# Designing a minibinder for a Listeria cupin domain protein

The target is an (S)-ureidoglycine aminohydrolase cupin domain-containing protein from Listeria booriae, possibly just one domain of it.

Target sequence: MSVLKVVKKPIIAKAVQFTGDNSFSINALIALCGSVDVYEECFFFKDGELFVRTLEGEFRVTKGSYVIKGNFNEFWAIKEHIFNETYEIT

The binder is a 93-residue miniprotein that meets it with its first and third helices.

Starting binder sequence: QIDKMSPKEIKELLTDNFIDLVSAAQKAIKELEENDDDDAKKAFKKRIQDLKNAAKSFKKFLKKVTDSDLKGFVKFLIKMANDMIEYLEELLQ

Folding the sequences together gives this model.
């Protein structure tokens, strides 16, 4: 068994902040997705909370979190303080 | 420049520009919530105007689009922009 030393390749991604269940925030997500169809495939509400569907499961997107779109149309969410420490807005 | 781009490339360009406007508006909302002064209100109103200008530009561009998928996408952006403008204007009331 060996432990690999790795460096993540830097990529430019697109992001929007989820500010709650309001038309601005939802339209921002739909715009990030590029269509209503992709939005509905990747995101849903359950008990008033937004969730993102990933290959690894469904994860809650808390108010204030950033939703990131990768270069292969994959989506994930990062809490605001982690986003501020790990991403640079260009 | 746009005349040389595929419909897919144009959709990406329009999406990128629209996301920038959304991000600027989100920042202005946050600043207004933190400090409801004249400077924050002025910045907020500017973001609304930027969205209005973008919607106007999308409408002008829509008249030149022949690809049906791109036409639908530009109409979609116009609807989203108008919905966002309405929401933002309600926040000022």
């Amino acid at each position: 068994m060996s432990v690999l030393k790795v460096v993540k390749k830097p990529i430019i991604a697109k992001a929007v902040q989820f500010t709650g269940d309001n038309s601005f925030s939802i339209n921002a997500l739909i715009a990030l997705c590029g269509s209503v169809d992709v939005y509905e495939e990747c995101f849903f509400f359950k008990d008033g909370e937004l969730f993102v569907r990933t290959l690894e499961g469904e994860f809650r997107v808390t108010k204030g979190s950033y939703v990131i779109k990768g270069n292969f149309n994959e989506f994930w969410a990062i809490k605001e303080h982690i986003f501020n420490e790990t991403y640079e807005i260009t | 420049q746009i005349d040389k781009m595929s419909p897919k490339e144009i959709k990406e360009l329009l999406t990128d520009n629209f996301i920038d406007l959304v991000s600027a508006a989100q920042k202005a909302i946050k600043e207004l919530e933190e400090n409801d002064d004249d400077d924050a209100k002025k910045a907020f109103k500017k973001r609304i105007q930027d969205l209005k200008n973008a919607a106007k530009s999308f409408k002008k561009f829509l008249k030149k689009v022949t690809d049906s998928d791109l036409k639908g996408f530009v109409k979609f952006l116009i609807k989203m922009a108008n919905d966002m403008i309405e929401y933002l204007e309600e926040l000022l009331q």

The target's site includes a helical surface bearing Phe24, Asn27, Ala28, Ile30, Ala31 and Leu32, a strand running from Lys14 to Gln17, and nearby Gly34 and Glu80. All structures and binding effects here are computer predictions, not laboratory measurements. Each round mutates the working design, meaning the best binder so far, and is judged against it.

## Round 1: Met80 to Ile

Problem: Binder Met80, on helix 3, rests against the target's Asn27, Ile30 and Ala31. What does isoleucine do here?

Solution: Predicted affinity rises sharply, and the mutation is kept. Ile80 retains target Asn27 and Ile30, while binder Phe76 picks up Ala31 and Gly34 and leaves Val36. A stiffer, branched side chain may let this hydrophobic cluster settle more snugly.

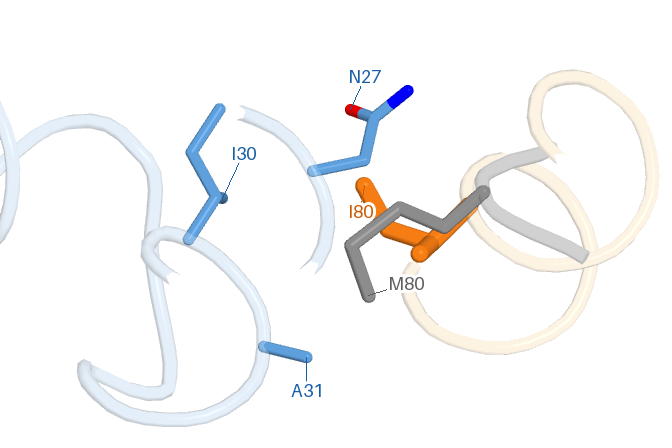
Met80 to Ile near target Asn27, Ile30 and Ala31, with the old side chain gray, the new one orange and target residues blue. Here and below, any dashes link polar atoms that lie close in one sampled model; the text follows the consensus of the predictions, so the two can differ.

## Round 2: Ser23 to Asn

Problem: Binder Ser23, on helix 1, has no lasting contact with the target. Does asparagine make a difference?

Solution: The modelled interaction gets stronger, and Asn23 joins the working design. It hydrogen-bonds to the backbone of target Ala15, which serine was probably too short to reach. Binder Val22 also meets target Ala28, and binder Ile29 meets Phe24.

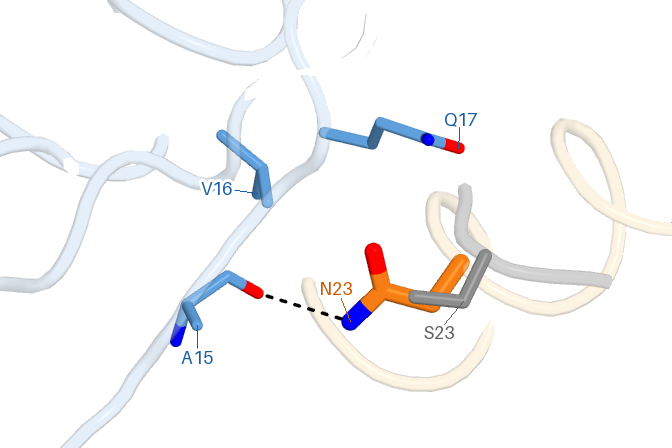
Ser23 to Asn beside target Ala15, Val16 and Gln17.

## Round 3: Met84 to Leu

Problem: On helix 3, binder Met84 lies against target Phe24, Asn27 and Ala28. How does leucine compare?

Solution: Predicted affinity holds about level, so Met84 stays. Leucine gives up Ala28 but keeps the other contacts, which apparently suffice.

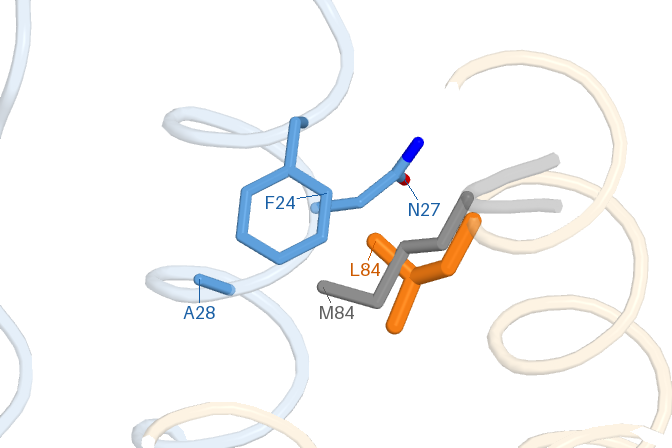
Met84 to Leu with target Phe24, Asn27 and Ala28.

## Round 4: Glu12 to Ala and Phe76 to Lys

Problem: Binder Glu12 (helix 1) forms a salt bridge with target Lys14, and binder Phe76 (helix 3) covers Ile30, Ala31, Gly34 and Ser35. What follows from alanine and lysine, respectively?

Solution: The modelled interaction gets much weaker, and the pair is discarded. Neither new residue holds a contact, and binder Ile29 loses target Phe24. Lysine seems ill suited to a largely nonpolar patch, but the missing salt bridge could also matter.

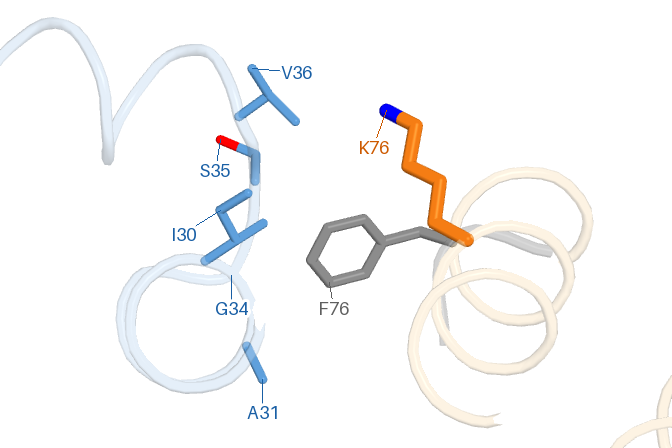
Phe76 to Lys with target Ile30, Ala31, Gly34, Ser35 and Val36.

## Round 5: Asp83 to Lys

Problem: Binder Asp83, on helix 3, only grazes target Asn27. What if lysine reverses its charge?

Solution: Little changes in predicted affinity, and Asp83 remains. Lysine does lean on Asn27, but this position probably stays exposed enough to accept either charge.

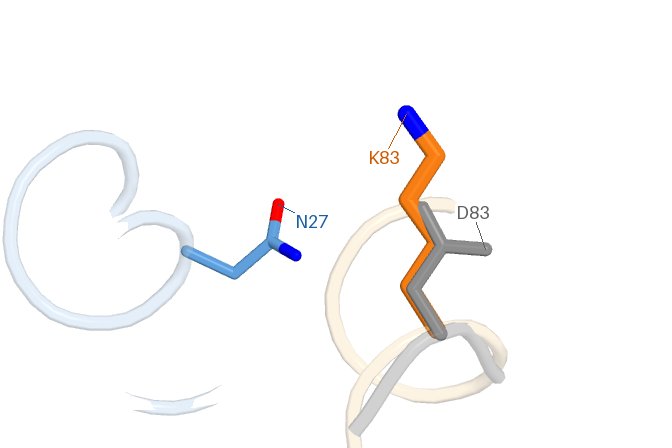
Asp83 to Lys next to target Asn27.

## Round 6: Ile80 to Lys

Problem: Binder Ile80 sits against target Asn27 and Ile30. How does lysine fare in its place?

Solution: Predicted affinity falls steeply, so Ile80 is retained. The binder no longer has a reliable placement on the target. Burying a charge where methionine and isoleucine fit is the likely cost.

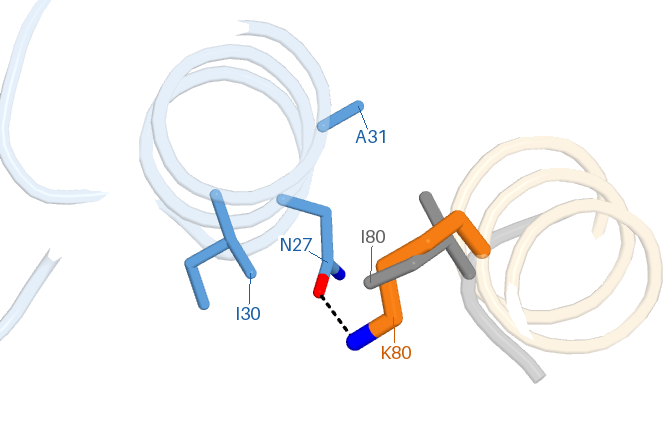
Ile80 to Lys near target Asn27, Ile30 and Ala31.

## Round 7: Asp3 to Glu

Problem: Binder Asp3 lies in a loop and makes no regular target contact. What does the longer glutamate do?

Solution: The modelled interaction is essentially unchanged, and the mutation is left out. Glutamate has the same charge and does not engage the target either.

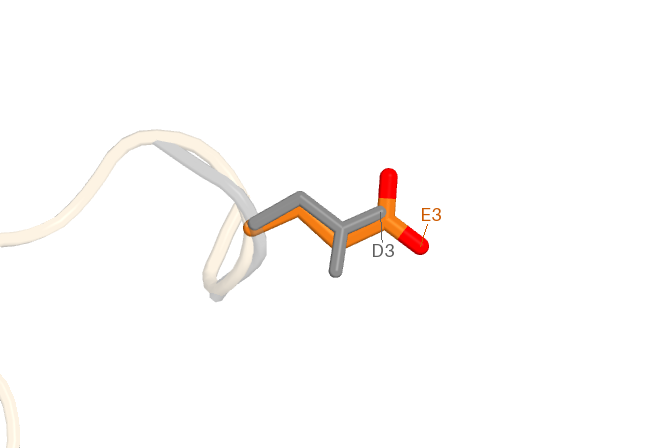
Asp3 to Glu, with no target residue close enough to draw.

## Round 8: Ile29 to Met

Problem: Binder Ile29, on helix 1, touches the ring of target Phe24. What happens with flexible methionine?

Solution: Ile29 stays, since predicted affinity hardly moves. Methionine meets the same ring, suggesting that either hydrophobic shape serves.

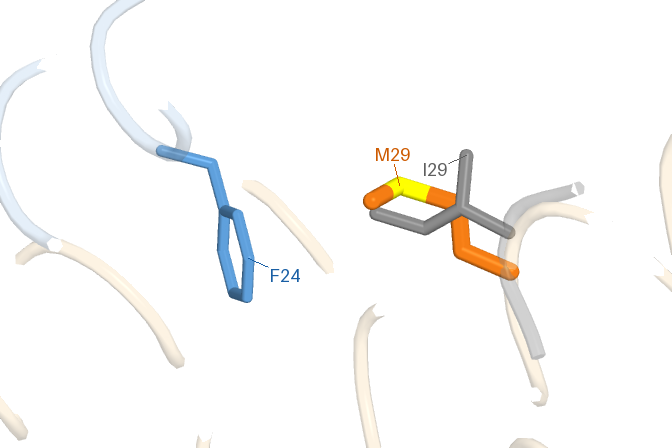
Ile29 to Met beside target Phe24.

## Round 9: Tyr87 to Asn

Problem: Binder Tyr87, on helix 3, lies along target Asn22 and Phe24. What comes of a small, polar asparagine?

Solution: The modelled interaction is about as strong as before, and Tyr87 is retained. Asparagine touches target Ser23 and Phe24 and hydrogen-bonds to Asn27, perhaps making up for the lost ring.

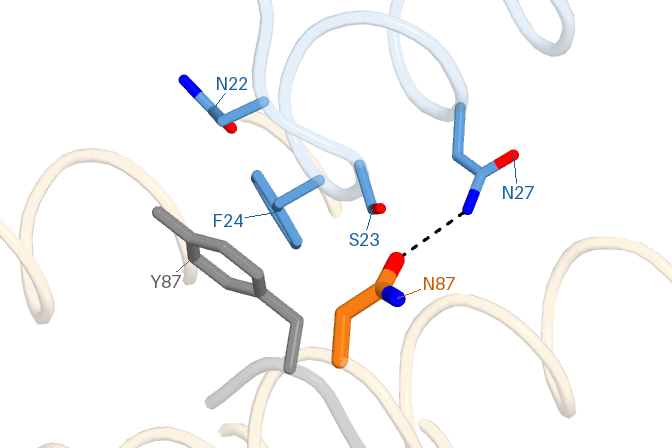
Tyr87 to Asn with target Asn22, Ser23, Phe24 and Asn27.

## Round 10: Tyr87 to Lys

Problem: The same binder tyrosine, against target Asn22 and Phe24, now becomes lysine. How does the design respond?

Solution: A large fall in predicted affinity rules out this mutation. Lysine merely brushes target Ser23 and Phe24. It seems to supply neither tyrosine's packing nor asparagine's hydrogen bond, while bringing charge near an aromatic ring.

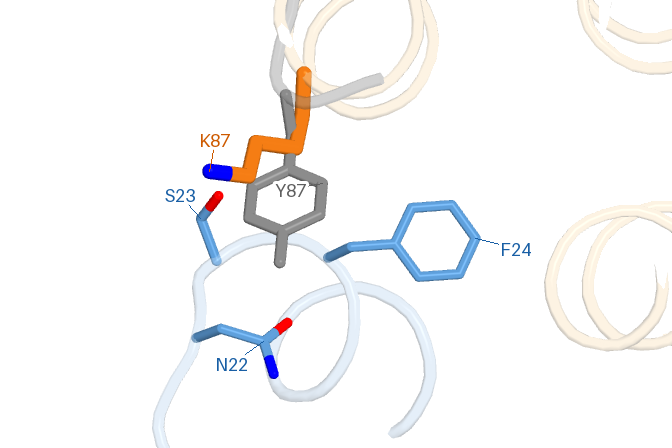
Tyr87 to Lys with target Asn22, Ser23 and Phe24.

## Round 11: Thr15 to Leu and Asp16 to Thr

Problem: On helix 1, binder Thr15 rests on target Lys14, and binder Asp16 forms a salt bridge with it. What do leucine at 15 and threonine at 16 bring?

Solution: Predicted affinity rises, and both mutations enter the working design. Leu15 keeps the Lys14 contact, Thr16 only skims it, and binder Gln26 eases off target Phe24. Leucine may suit the lysine's hydrocarbon stem, but the contacts do not clearly explain the gain, and neither mutation is tested alone.

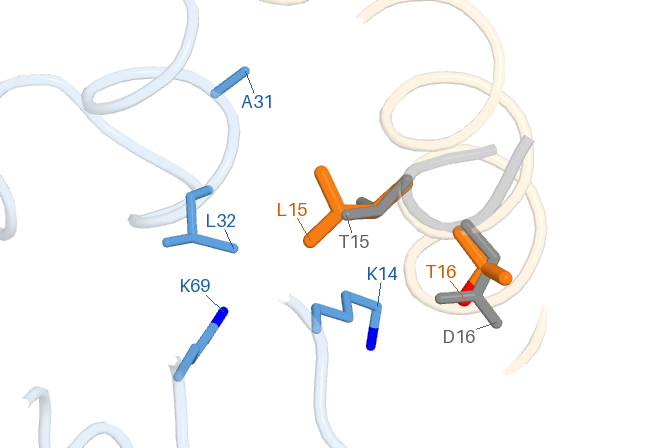
Thr15 to Leu and Asp16 to Thr near target Lys14, Ala31, Leu32 and Lys69.

## Round 12: Lys30 to Glu and Asp83 to Ser

Problem: Binder Lys30 (helix 1) forms a salt bridge with target Glu80, while binder Asp83 grazes Asn27. What if they become glutamate and serine?

Solution: The modelled interaction gets far weaker, and neither is kept. The bridge is gone, leaving Glu30 faintly touching target Gln17, and Ser83 still grazes Asn27. Repulsion from target Glu80 is the likelier cause, since position 83 tolerated lysine, though the pairing leaves this unproven.

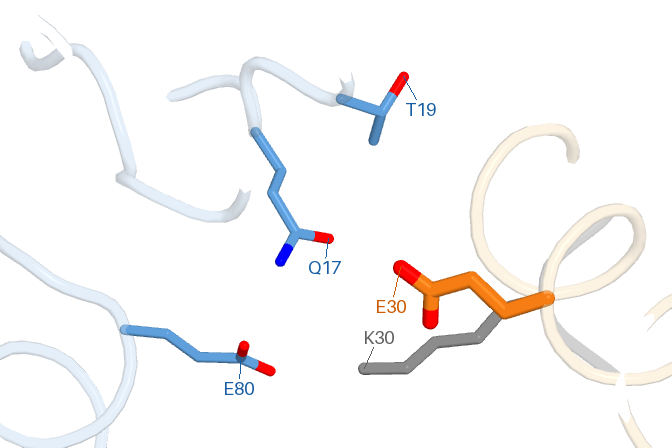
Lys30 to Glu with target Gln17, Thr19 and Glu80.

## Round 13: Gln26 to Asn and Ile80 to Ala

Problem: Binder Gln26 (helix 1) lightly touches target Gln17, Thr19 and Phe24, and binder Ile80 contacts Asn27 and Ile30. What does shortening them to asparagine and alanine do?

Solution: Predicted affinity falls, so the pair is set aside. Asn26 keeps its light contacts, but Ala80 loses target Ile30. Contacts shift elsewhere too: binder Asp83 gains a hydrogen bond to target Asn27, while binder Ile19 loses Ala31. Alanine may leave the hydrophobic cluster underfilled.

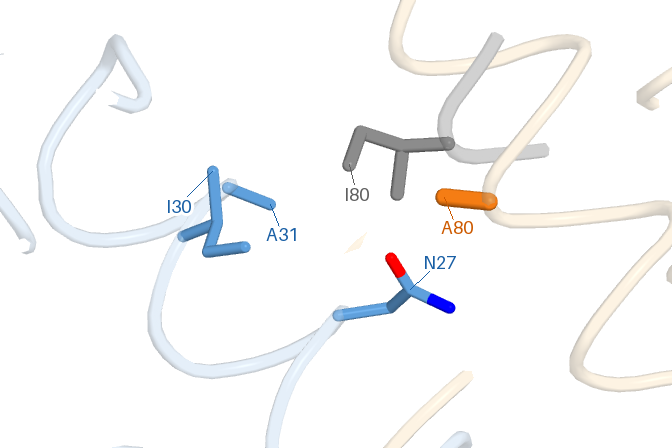
Ile80 to Ala near target Asn27, Ile30 and Ala31.

## Round 14: Gln26 to Asn

Problem: Binder Gln26, just reaching target Gln17, Thr19 and Phe24, again becomes asparagine. What is its effect alone?

Solution: There is no clear change in the modelled interaction, and Gln26 stays. Binder Asn26 and Lys30 hydrogen-bond to target Gln17, to no evident benefit. This points to Ala80 as the source of the previous round's loss.

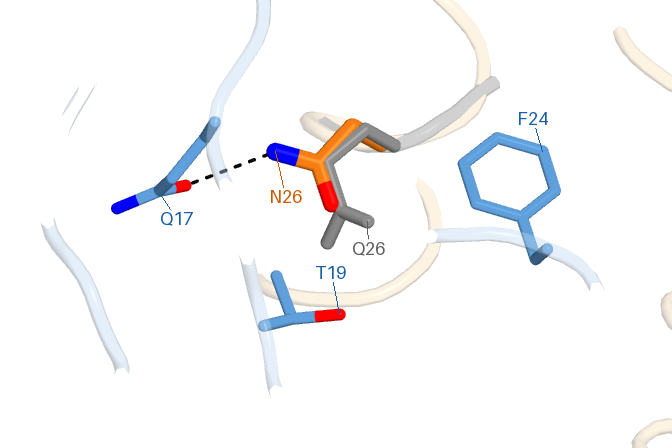
Gln26 to Asn with target Gln17, Thr19 and Phe24.

## Round 15: Leu88 to Met

Problem: Binder Leu88, on helix 3, presses on target Phe24. How does methionine compare?

Solution: Predicted affinity is much the same, and Leu88 remains. Methionine keeps the contact, and binder Gln26 also settles against Phe24. A similarly sized hydrophobic side chain seems to serve equally well.

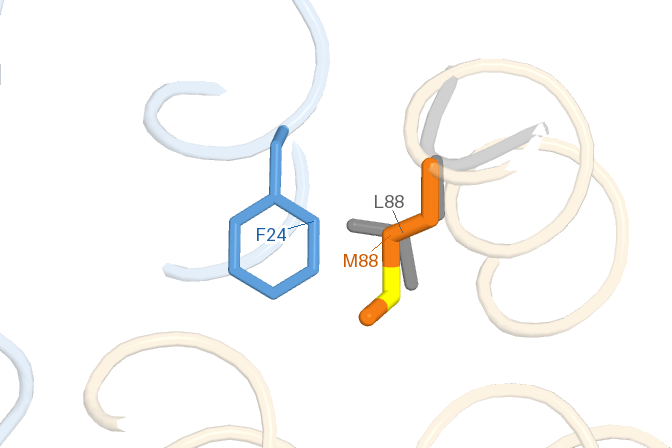
Leu88 to Met beside target Phe24.

## Round 16: Ile19 to Trp and Tyr87 to Phe

Problem: Binder Ile19 (helix 1) nestles among target Val16, Ala31 and Leu32, while binder Tyr87 contacts Asn22 and Phe24. What results from tryptophan at 19 and phenylalanine at 87?

Solution: Both are dropped, because predicted affinity falls sharply. The binder's position on the target becomes uncertain. Tryptophan may be too bulky for its niche, although removing the tyrosine hydroxyl could contribute.

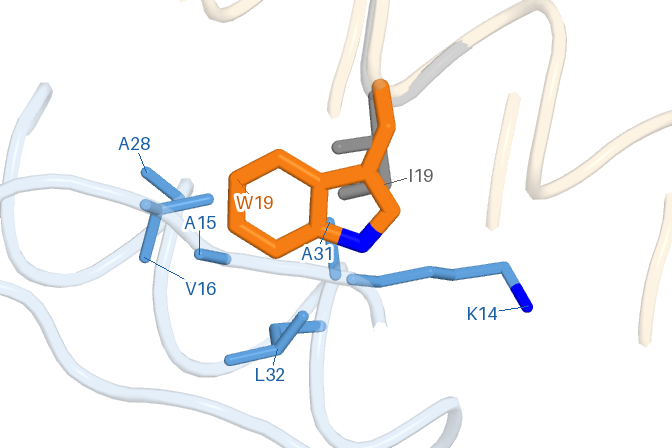
Ile19 to Trp, laid onto the earlier design's pose, near target Val16, Ala28, Ala31 and Leu32.

## Round 17: Gln26 to Arg

Problem: Binder Gln26 skims target Gln17, Thr19 and Phe24. What does a long, positively charged arginine do there?

Solution: The modelled interaction gets much weaker, and Gln26 is retained. The binder takes a different pose, in which Arg26 has no consistent target contact. Its size or charge may not fit where the neutral amides do.

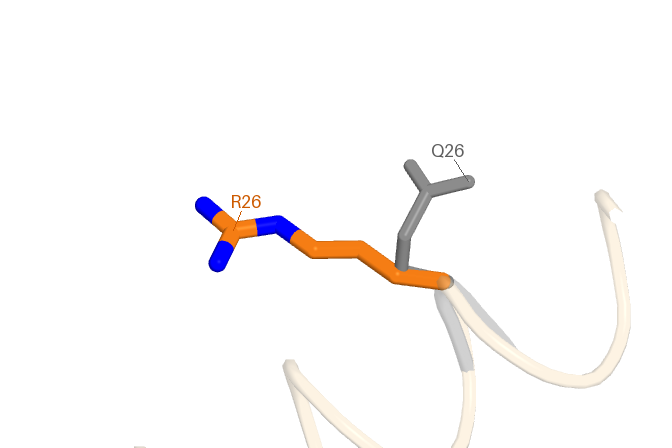
Gln26 to Arg, with the old binder laid onto the new pose and no target residue close enough to draw.

## Round 18: Glu12 to Asp and Phe76 to His

Problem: Binder Glu12 forms a salt bridge with target Lys14, and binder Phe76 covers Ile30, Ala31, Gly34 and Ser35. How do aspartate and histidine fare in their places?

Solution: Predicted affinity falls, and the working design stands. Asp12 preserves the bridge, but His76 and binder Ile19 lose target Ala31, which binder Ile80 picks up. The more polar ring is a plausible cause, though it is not tested separately.

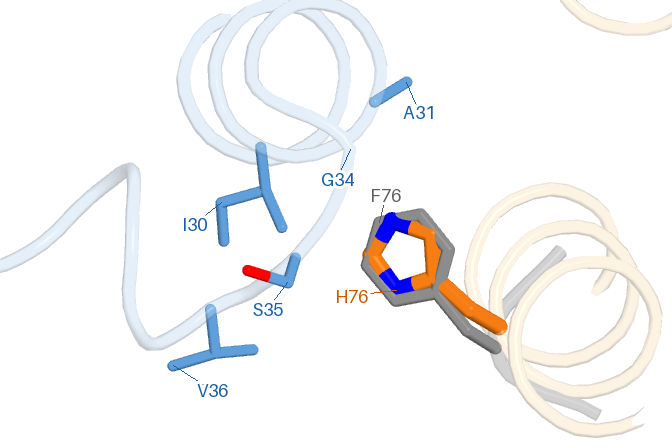
Phe76 to His with target Ile30, Ala31, Gly34, Ser35 and Val36.

## What this target wants from a binder

The best design carries Thr15 to Leu, Asp16 to Thr, Ser23 to Asn and Met80 to Ile. Its interface is confidently modelled, and its predicted affinity is far above that of the starting binder.

Final binder sequence: QIDKMSPKEIKELLLTNFIDLVNAAQKAIKELEENDDDDAKKAFKKRIQDLKNAAKSFKKFLKKVTDSDLKGFVKFLIKIANDMIEYLEELLQ

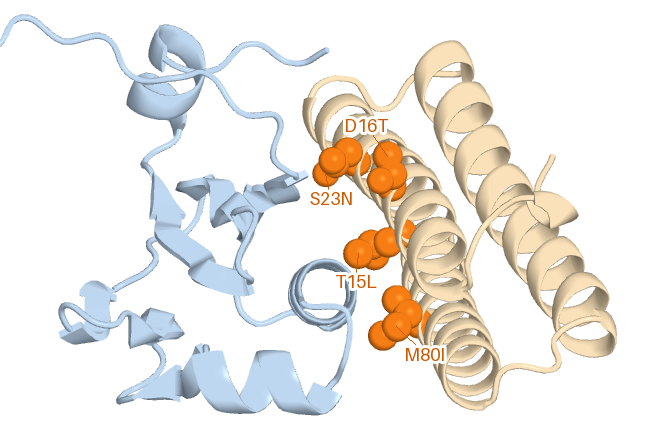
The whole final complex, with the target pale blue, the binder pale orange and side chains that differ from the start as orange spheres.

The predictions favor hydrophobic cover for the target's helical surface. Binder Phe18, Ile19, Phe73, Phe76 and Ile80 cover the region around target Ile30, Ala31 and Gly34, with isoleucine the best residue tried at 80. Binder Val22, Ala25, Ile29, Met84, Tyr87 and Leu88 surround target Phe24. Similar hydrophobic residues are tolerated at 29, 84 and 88, as is asparagine at 87.

Around that core, they favor binder Asn23 reaching the backbone of target Ala15, a neutral amide at binder position 26, and Leu15 with Thr16 near target Lys14. The favored design also pairs binder Glu12 with target Lys14, and binder Lys30 with target Glu80.

The predictions argue against lysine at binder positions 80 and 87, arginine at 26 and probably alanine at 80. Less certainly, because they come only in pairs of mutations, they also discourage lysine or histidine at 76, glutamate at 30 and tryptophan at 19.